# A nanobody against an ABM domain protein, one variant at a time

The target is an ABM domain-containing protein from Gammaproteobacteria, possibly one domain of a larger chain. The site spans a helical face, the loop after it and a neighboring strand. Every structure and binding effect described here is computed, and nothing has been measured.

Target sequence: MIIVHGTFPIRSEVRDDAISLMREMVMASRSEHGCVSYEFYVGLTDPNTLLLFQEWESVEALQGHYETDHMEDFLKALPEVLDGEISTRRYEVCSSQDDELDEEDDLMAPPSTPERKDRIIH

Starting nanobody: QVQLQESGGGLVQPGGSLRLSCAASGSIAKYNLVGWYRQAPGKQREPVAISYSGDTTGYAEPVKGRFTISRDNAQNKVYLQMNSLKPEDTAVYYCWLFDLIEAEDSWGQGTQVTVSS

This is the structural model for those sequences.
Amino acid sequence: MIIVHGTFPIRSEVRDDAISLMREMVMASRSEHGCVSYEFYVGLTDPNTLLLFQEWESVEALQGHYETDHMEDFLKALPEVLDGEISTRRYEVCSSQDDELDEEDDLMAPPSTPERKDRIIH
Amino acid sequence: QVQLQESGGGLVQPGGSLRLSCAASGSIAKYNLVGWYRQAPGKQREPVAISYSGDTTGYAEPVKGRFTISRDNAQNKVYLQMNSLKPEDTAVYYCWLFDLIEAEDSWGQGTQVTVSS
């Protein structure tokens, strides 16, 4: 599972346009294959900084997200609505509880190749 | 991580033109998203132009129709053509690359553009 979050400082004079753009992006992204969650949140102490929080089943699903028409439309419009830098971070969740997708053995092995040796077995 | 260096800034009269260049220390082909930001004195750094997948471009409202972003993957360069320059375009201009998969950016050191009569 891949988690990506980022902050989007938006210009106050176009706030309604920015929210509309982001709502369309949320609705389109949630219909994509491999999208677990996708939402923009308003900051309590800075209502013009929005947090995007997104979860994807795999790197391949995230790559597919970046190839969509709605991603192009979103990125094209961003310079019109941003009032600063986007700040982003990516996380890979290495301990999934989804046992149906385990392709490797989960052994009590010494820590020589930790994630490869510690994988869950079906 | 790629290192970025801007050039082409300087002093220009209102109505003039400049072409900014950003040279990368390595391949930029994997960066689907590239752009230019600027920072005026006393302001936050703001986006100016982006190029996505080579075909799609977006511009901030104040620069639409005057600025053109382009890239050359073979030479690992990003450009900003700035026409009809105005005093409000005075800023430090930064080249920016974004790795969409890793969610990481790379920034240049900036080049000063001053538009003054």

Numbering is sequential along each chain rather than by an antibody scheme. All changes are in the nanobody, and each variant is compared with the parent sequence, meaning the best design so far.

## CDR2 and the helical face

The first variant combines Tyr52→Trp, Gly58→Ile, Tyr59→Phe and Glu104→Ala, and is predicted to impair binding severely. In the parent, Tyr52 hydrogen-bonds to the backbone of target Tyr66 and rests against target Glu72 and Leu75. Gly58 and Tyr59 only graze the helix, and Glu104 has no steady partner. The variant cannot be placed reliably, so the cause stays open.

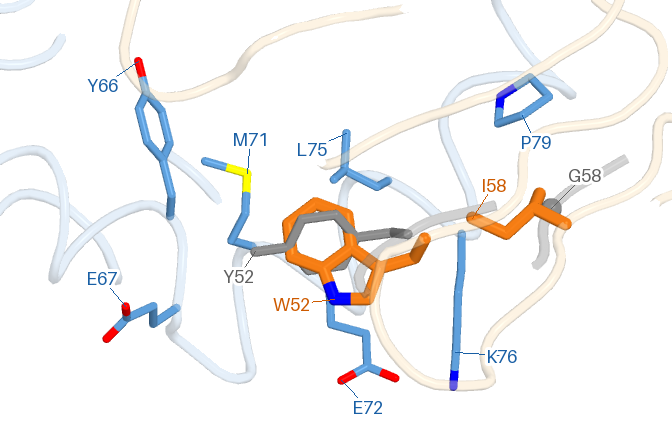
Tyr52→Trp and Gly58→Ile near target Tyr66, Glu72, Leu75 and Pro79, with old side chains gray, new ones orange and target residues blue. Throughout, dashed lines are the polar contacts of just the one model drawn; a bond that most other predictions lack is treated as absent in the text.

With Gly58→Trp and Leu100→Glu, the nanobody is far less likely to bind, by the model. Again no dependable complex emerges. Leu100, in CDR3, lies against target Tyr66, where a carboxylate plausibly suits the ring poorly, and tryptophan may be too bulky for position 58.

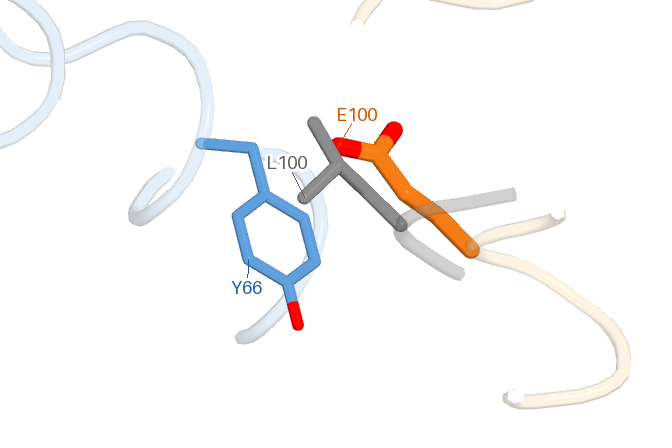
Leu100→Glu beside target Tyr66, with the variant laid onto the earlier design's pose.

Thr56→Val with Ile101→Leu is predicted to improve binding. Val56 trades a hydrogen bond to target Glu72 for nonpolar contact with it. Residue 101, at the CDR3 tip, keeps its backbone hydrogen bond to target Arg90 and contact with Gln63, but leaves target Tyr66 for Val59 and Leu62. Those greasy neighbors may suit leucine, though neither change is isolated. This becomes the parent sequence.

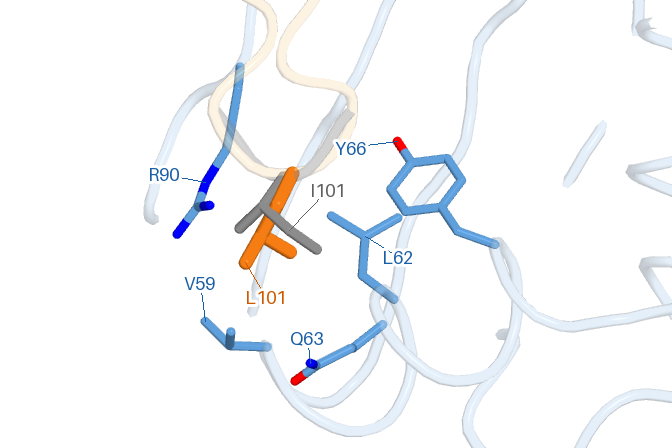
Ile101→Leu among target Val59, Leu62, Gln63, Tyr66 and Arg90.

Next come Leu33→Tyr, Ile50→Arg, Thr57→Arg and Tyr59→Phe, which together are predicted to impair binding heavily. The model finds no convincing arrangement. Ile50 had covered target Leu75 and Pro79, a nonpolar patch where burying arginine is probably costly. The other positions had only skimmed the target.

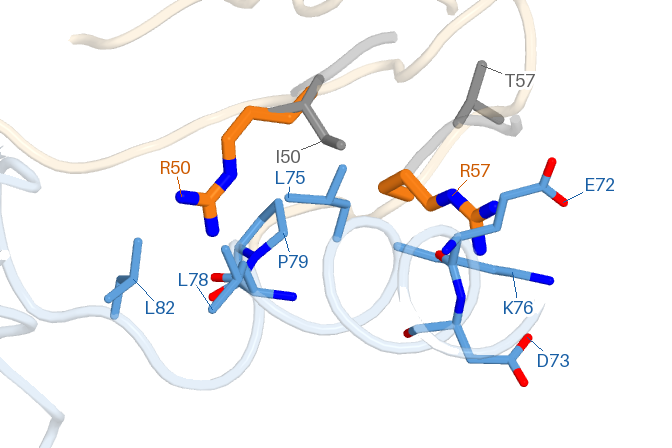
Ile50→Arg and Thr57→Arg near target Leu75, Lys76 and Pro79, overlaid on the earlier design's pose.

## The strand edge and the helix beside it

Glu102→Arg plus Ala103→Ser leaves predicted binding about the same. The salt bridge from residue 102 to target Arg90 disappears, while residue 103 shifts its contacts from target Arg89 and Arg90 to Thr88 and Arg89. The bridge appears dispensable, or its loss is offset. The parent stays.

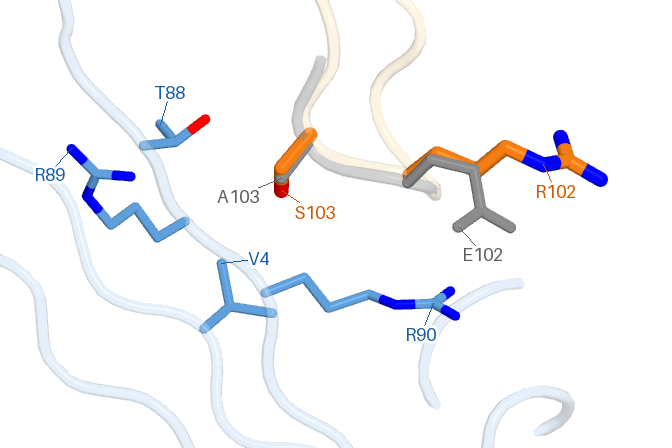
Ala103→Ser and Glu102→Arg along target Thr88, Arg89 and Arg90.

A variant carrying Tyr52→Gly and Thr57→Asp is less likely to bind, by the model. Glycine gives up the hydrogen bond to the target Tyr66 backbone and the ring's contacts with target Met71, Glu72 and Leu75. Residue 57 stays at the margin of target Lys76, so the missing ring is the likelier cause.

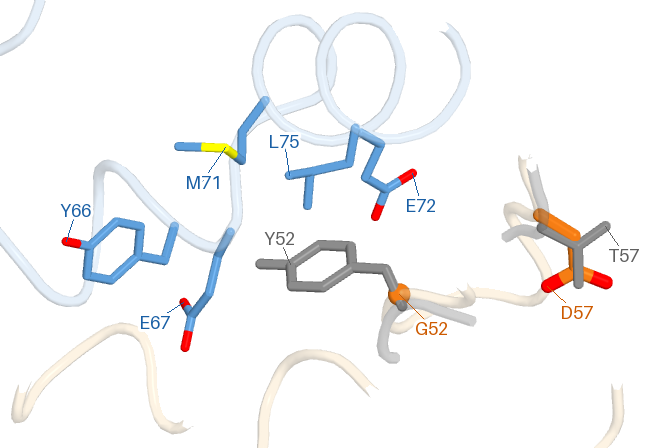
Tyr52→Gly and Thr57→Asp, shown with target Tyr66, Met71, Glu72 and Leu75.

Combining Ile50→Val, Phe98→Leu, Glu102→Arg and Ala103→Ser is predicted to improve binding. Val50 keeps target Pro79 but releases Leu75, which nanobody Leu33 now touches. Leu98 meets target Thr88 as phenylalanine did, Ser103 hydrogen-bonds to that threonine, and Arg102 again forms no salt bridge. Since the changes at 102 and 103 were neutral as a pair, the smaller side chains at 50 and 98 probably contribute. All four are carried forward.

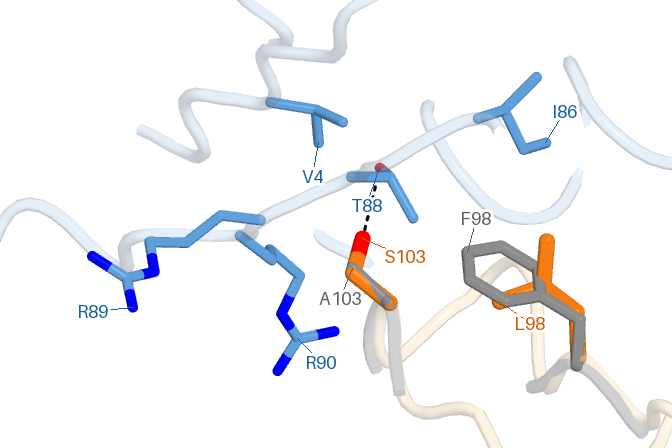
Ala103→Ser and Phe98→Leu near target Ile86, Thr88, Arg89 and Arg90.

## Around target Tyr66, Leu75 and Pro79

Leu33→Met, Val56→Glu, Tyr59→Arg and Leu100→Arg make the nanobody much less likely to bind, by the model. No trustworthy complex results. Glutamate at 56 would sit near target Lys76 but also near the like-charged Glu72, and arginine replaces the leucine against target Tyr66. Either could be unfavorable.

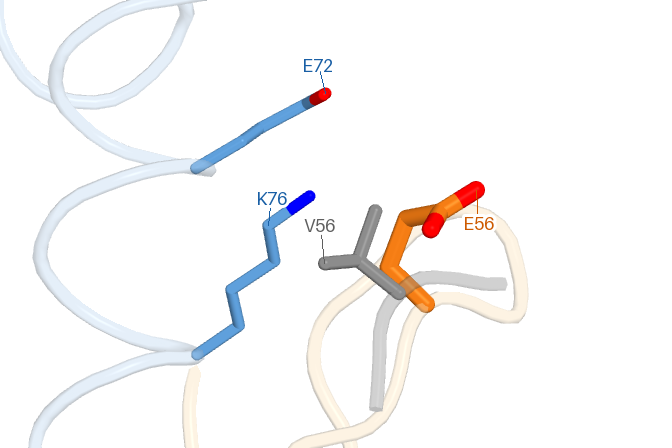
Val56→Glu by target Glu72 and Lys76, superimposed on the earlier design's pose.

Tyr59→Phe paired with Leu101→Arg is predicted to impair binding sharply, and the nanobody's position becomes uncertain. Arginine would bring charge to target Val59 and Leu62, close to the positive Arg90. Nanobody residue 59 also loses its hydroxyl, with effects that cannot be separated.

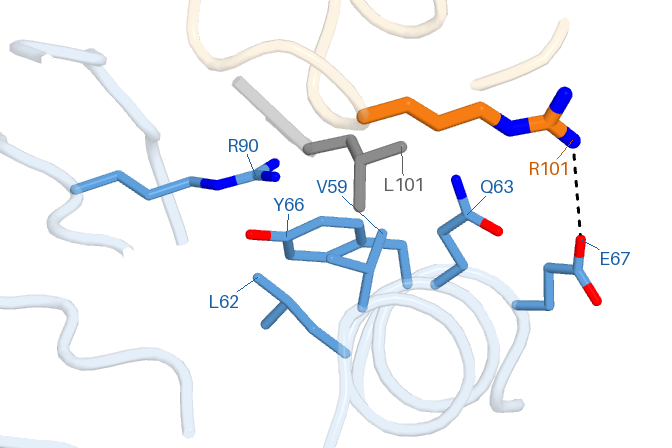
Leu101→Arg amid target Val59, Leu62, Gln63 and Arg90.

For Val50→Ile with Gly58→Ser, the model rates binding far less likely. Ser58 presses against target Lys76 and Pro79, while Ile50 hardly reaches that proline. Framework Ala60 and Lys64 lose target Pro79 and Glu80, respectively, and nanobody Glu46 loses a salt bridge to target Arg11. Earlier parents tolerated Ile50, which suggests that even a small side chain at 58 props the surfaces apart.

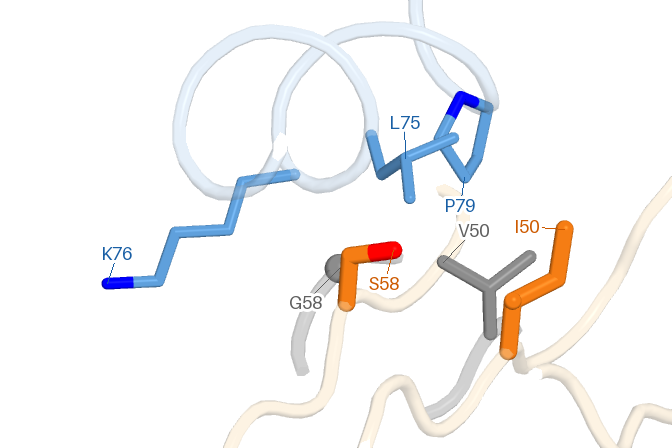
Gly58→Ser and Val50→Ile facing target Leu75, Lys76 and Pro79.

Leu33→Phe and Tyr52→Asn are together predicted to impair binding greatly. Phe33 still meets target Leu75, but Asn52 only brushes target Glu72 and Leu75 and misses the backbone hydrogen bond. Asparagine is probably too short to replace tyrosine. The bridge to target Arg11 also goes.

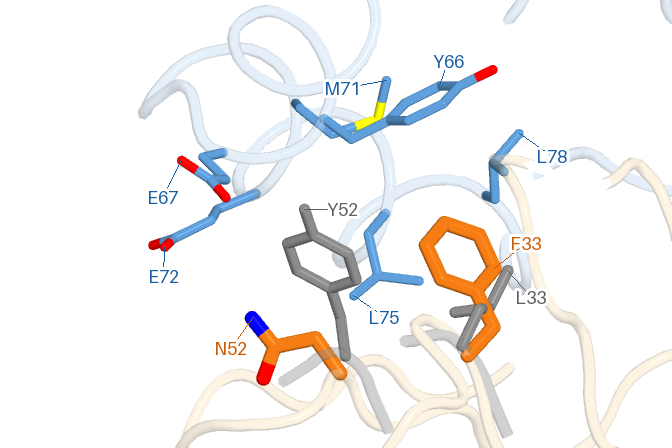
Tyr52→Asn and Leu33→Phe near target Tyr66, Glu72 and Leu75.

The variant with Tyr59→Leu and Leu101→Gln is much less likely to bind, by the model. Nanobody residue 59 remains peripheral. Gln101 retains target Gln63 and the backbone bond to Arg90 but loses target Val59 and Leu62, as might be expected of a polar amide. The bridge to target Arg11 is again absent.

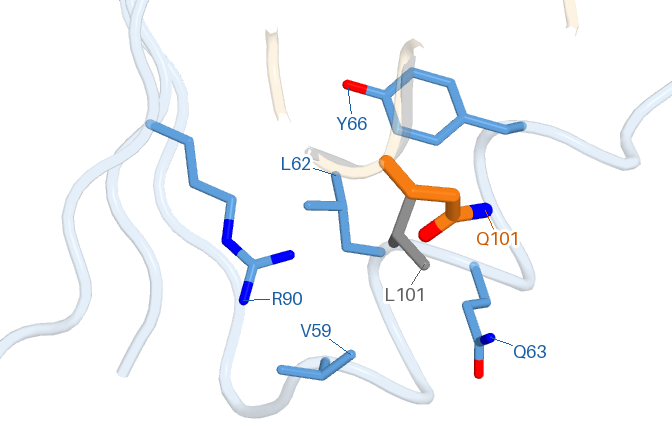
Leu101→Gln with target Val59, Leu62, Gln63 and Arg90.

## CDR3 and its neighbors

Gly58→Tyr alongside Ser103→Gly brings a large predicted impairment, with no reliable placement on the target. Glycine removes the side chain that lay along target Thr88 to Arg90, while tyrosine adds bulk where room seems scarce.

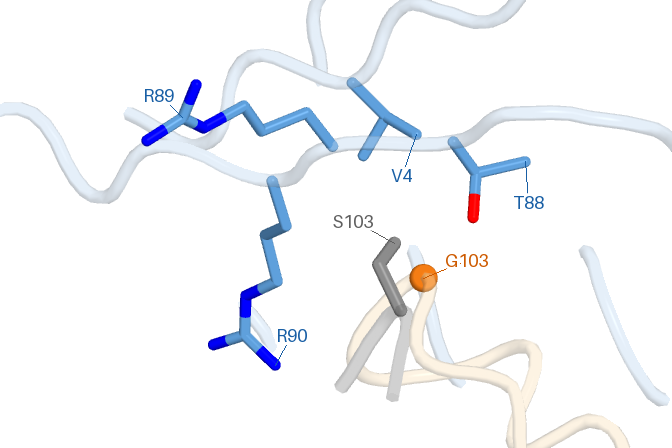
Ser103→Gly beside target Thr88, Arg89 and Arg90.

Tyr52→Trp, Thr57→Asp, Leu100→Trp and Leu101→Met are predicted to impair binding badly. Trp52 touches more of the helical face but lacks tyrosine's hydrogen bond. Trp100 stays on target Tyr66, and Asp57 remains marginal. Met101 exchanges target Val59 and Leu62 for Tyr66, and the bridge to target Arg11 is lost. Larger side chains do not necessarily fit better.

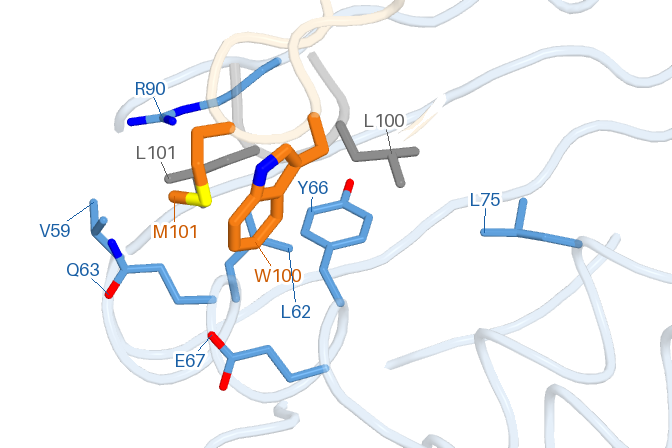
Leu101→Met and Leu100→Trp around target Val59, Leu62, Gln63 and Tyr66.

With Ala29→Gly and Leu101→Val, the design is more likely to bind, by the model. Val101 also exchanges target Val59 and Leu62 for Tyr66, so those two contacts are evidently not essential. Residue 29 has no steady target contact either way, but nearby Tyr31 in CDR1 now lies against target Gln63 and Tyr66 and hydrogen-bonds to Glu67. A more flexible CDR1, a smaller CDR3 tip, or both may let it in. This is the new parent sequence.

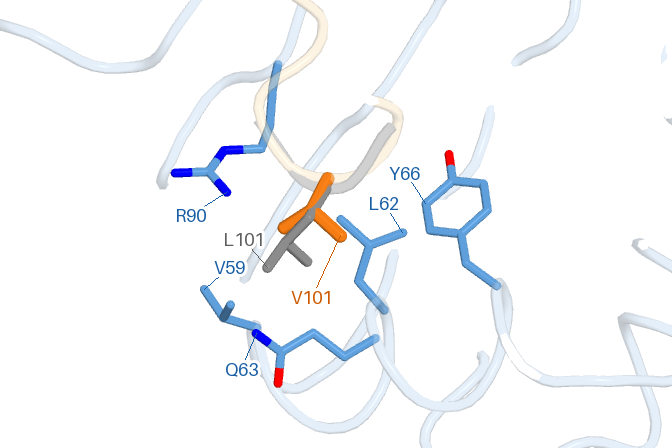
Leu101→Val next to target Leu62, Gln63, Tyr66 and Arg90.

Val56→Thr and Arg102→Glu, both reversions, are predicted to impair binding strongly. They restore the hydrogen bond to target Glu72 and the salt bridge to target Arg90, yet nanobody Tyr31 loses its new contacts. That loss may outweigh the restored bonds, although the contacts don't show why it happens.

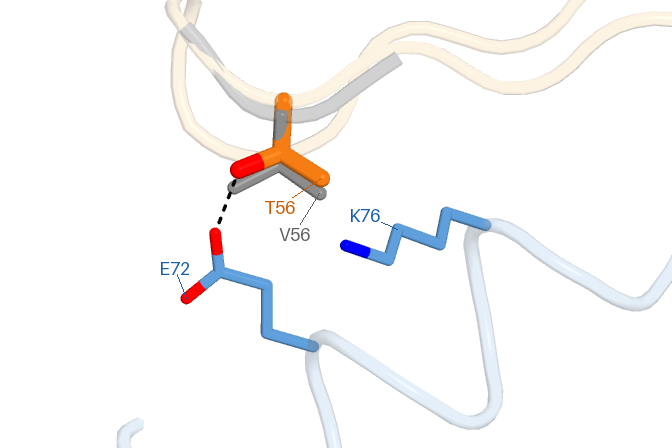
Val56→Thr beside target Glu72 and Lys76.

Tyr31→Glu with Ser103→Gly leaves the nanobody far less likely to bind, by the model. Glu31 holds none of the ring's contacts and may be repelled by target Glu67. Gly103 makes a backbone hydrogen bond to target Thr88 but no longer fills the space along the strand.

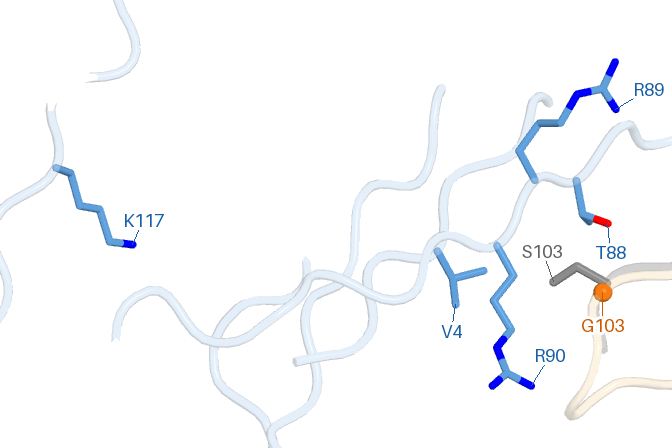
Ser103→Gly at target Thr88, Arg89 and Arg90.

Gly58→Asn and Glu104→Leu are predicted to impair binding severely, and the complex cannot be modelled with confidence. Glu104 had no steady target contact, so crowding at 58, near target Lys76 and Pro79, is the simpler inference.

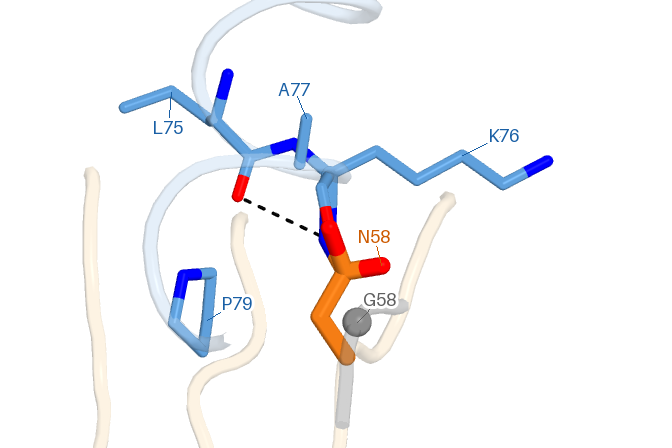
Gly58→Asn near target Leu75, Lys76 and Pro79.

After Val56→Thr and Ser103→Ala, the design is about as likely to bind, by the model, and the parent is kept. Thr56 regains its hydrogen bond to target Glu72. Ala103 preserves the strand contacts and bonds to target Thr88 through its backbone. Because Thr56 is tolerated here, Arg102→Glu probably drove the earlier double reversion's decline.

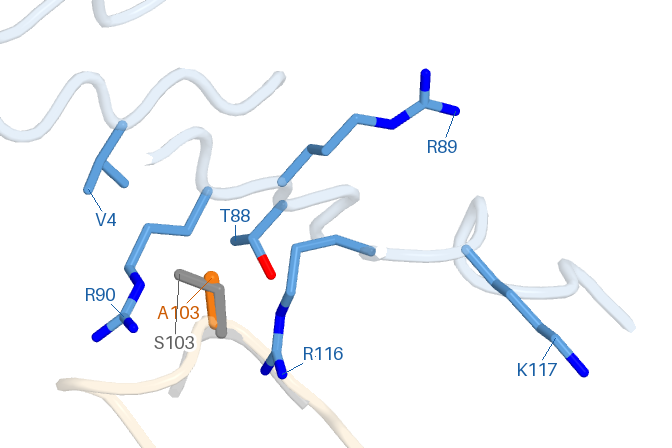
Ser103→Ala along target Thr88, Arg89 and Arg90.

## The whole interface

The best design carries Ala29→Gly, Ile50→Val, Thr56→Val, Phe98→Leu, Ile101→Val, Glu102→Arg and Ala103→Ser. By the model, it is far more likely to bind than the starting nanobody, and its interface is predicted with confidence.

Final nanobody: QVQLQESGGGLVQPGGSLRLSCAASGSIGKYNLVGWYRQAPGKQREPVAVSYSGDVTGYAEPVKGRFTISRDNAQNKVYLQMNSLKPEDTAVYYCWLLDLVRSEDSWGQGTQVTVSS

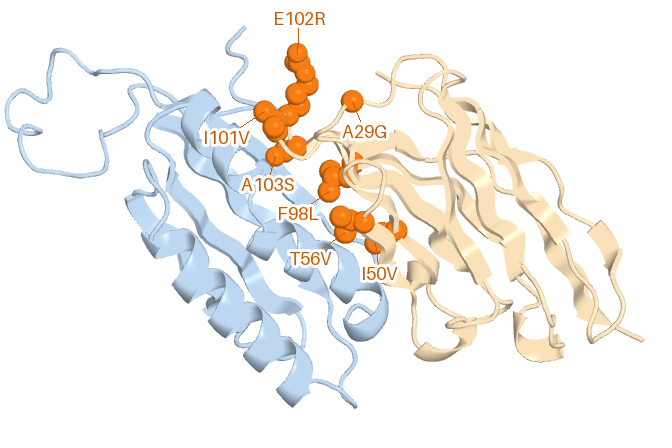
The final complex, with the target pale blue, the nanobody pale orange and side chains that differ from the start as orange spheres.

On the helical face, the predictions favor two nanobody tyrosines: Tyr31 against target Gln63, Tyr66 and Glu67, and Tyr52 bonded to the target Tyr66 backbone. Modest nonpolar side chains suit the surface around them, with Leu33 and Leu100 on target Leu75 and Val50 on target Pro79. Position 56 accepts valine or threonine.

Along the target strand, they favor Leu98, a compact branched hydrophobe at 101 whose backbone bonds to target Arg90, and serine or alanine at 103. In the final setting, arginine appears preferable at 102 despite forming no salt bridge. The unchanged framework also contributes, through Tyr37, Arg45 and Trp107 around target Glu85, and Lys64 paired with target Glu80.

The predictions argue against charges at nanobody positions 50, 100 and 101, glycine at 103, and replacing Tyr31 or Tyr52. Every variant altering Gly58 or Tyr59 also fares far worse. Those changes always come with others, so the evidence is indirect, but it favors leaving both alone even though they only skim the target.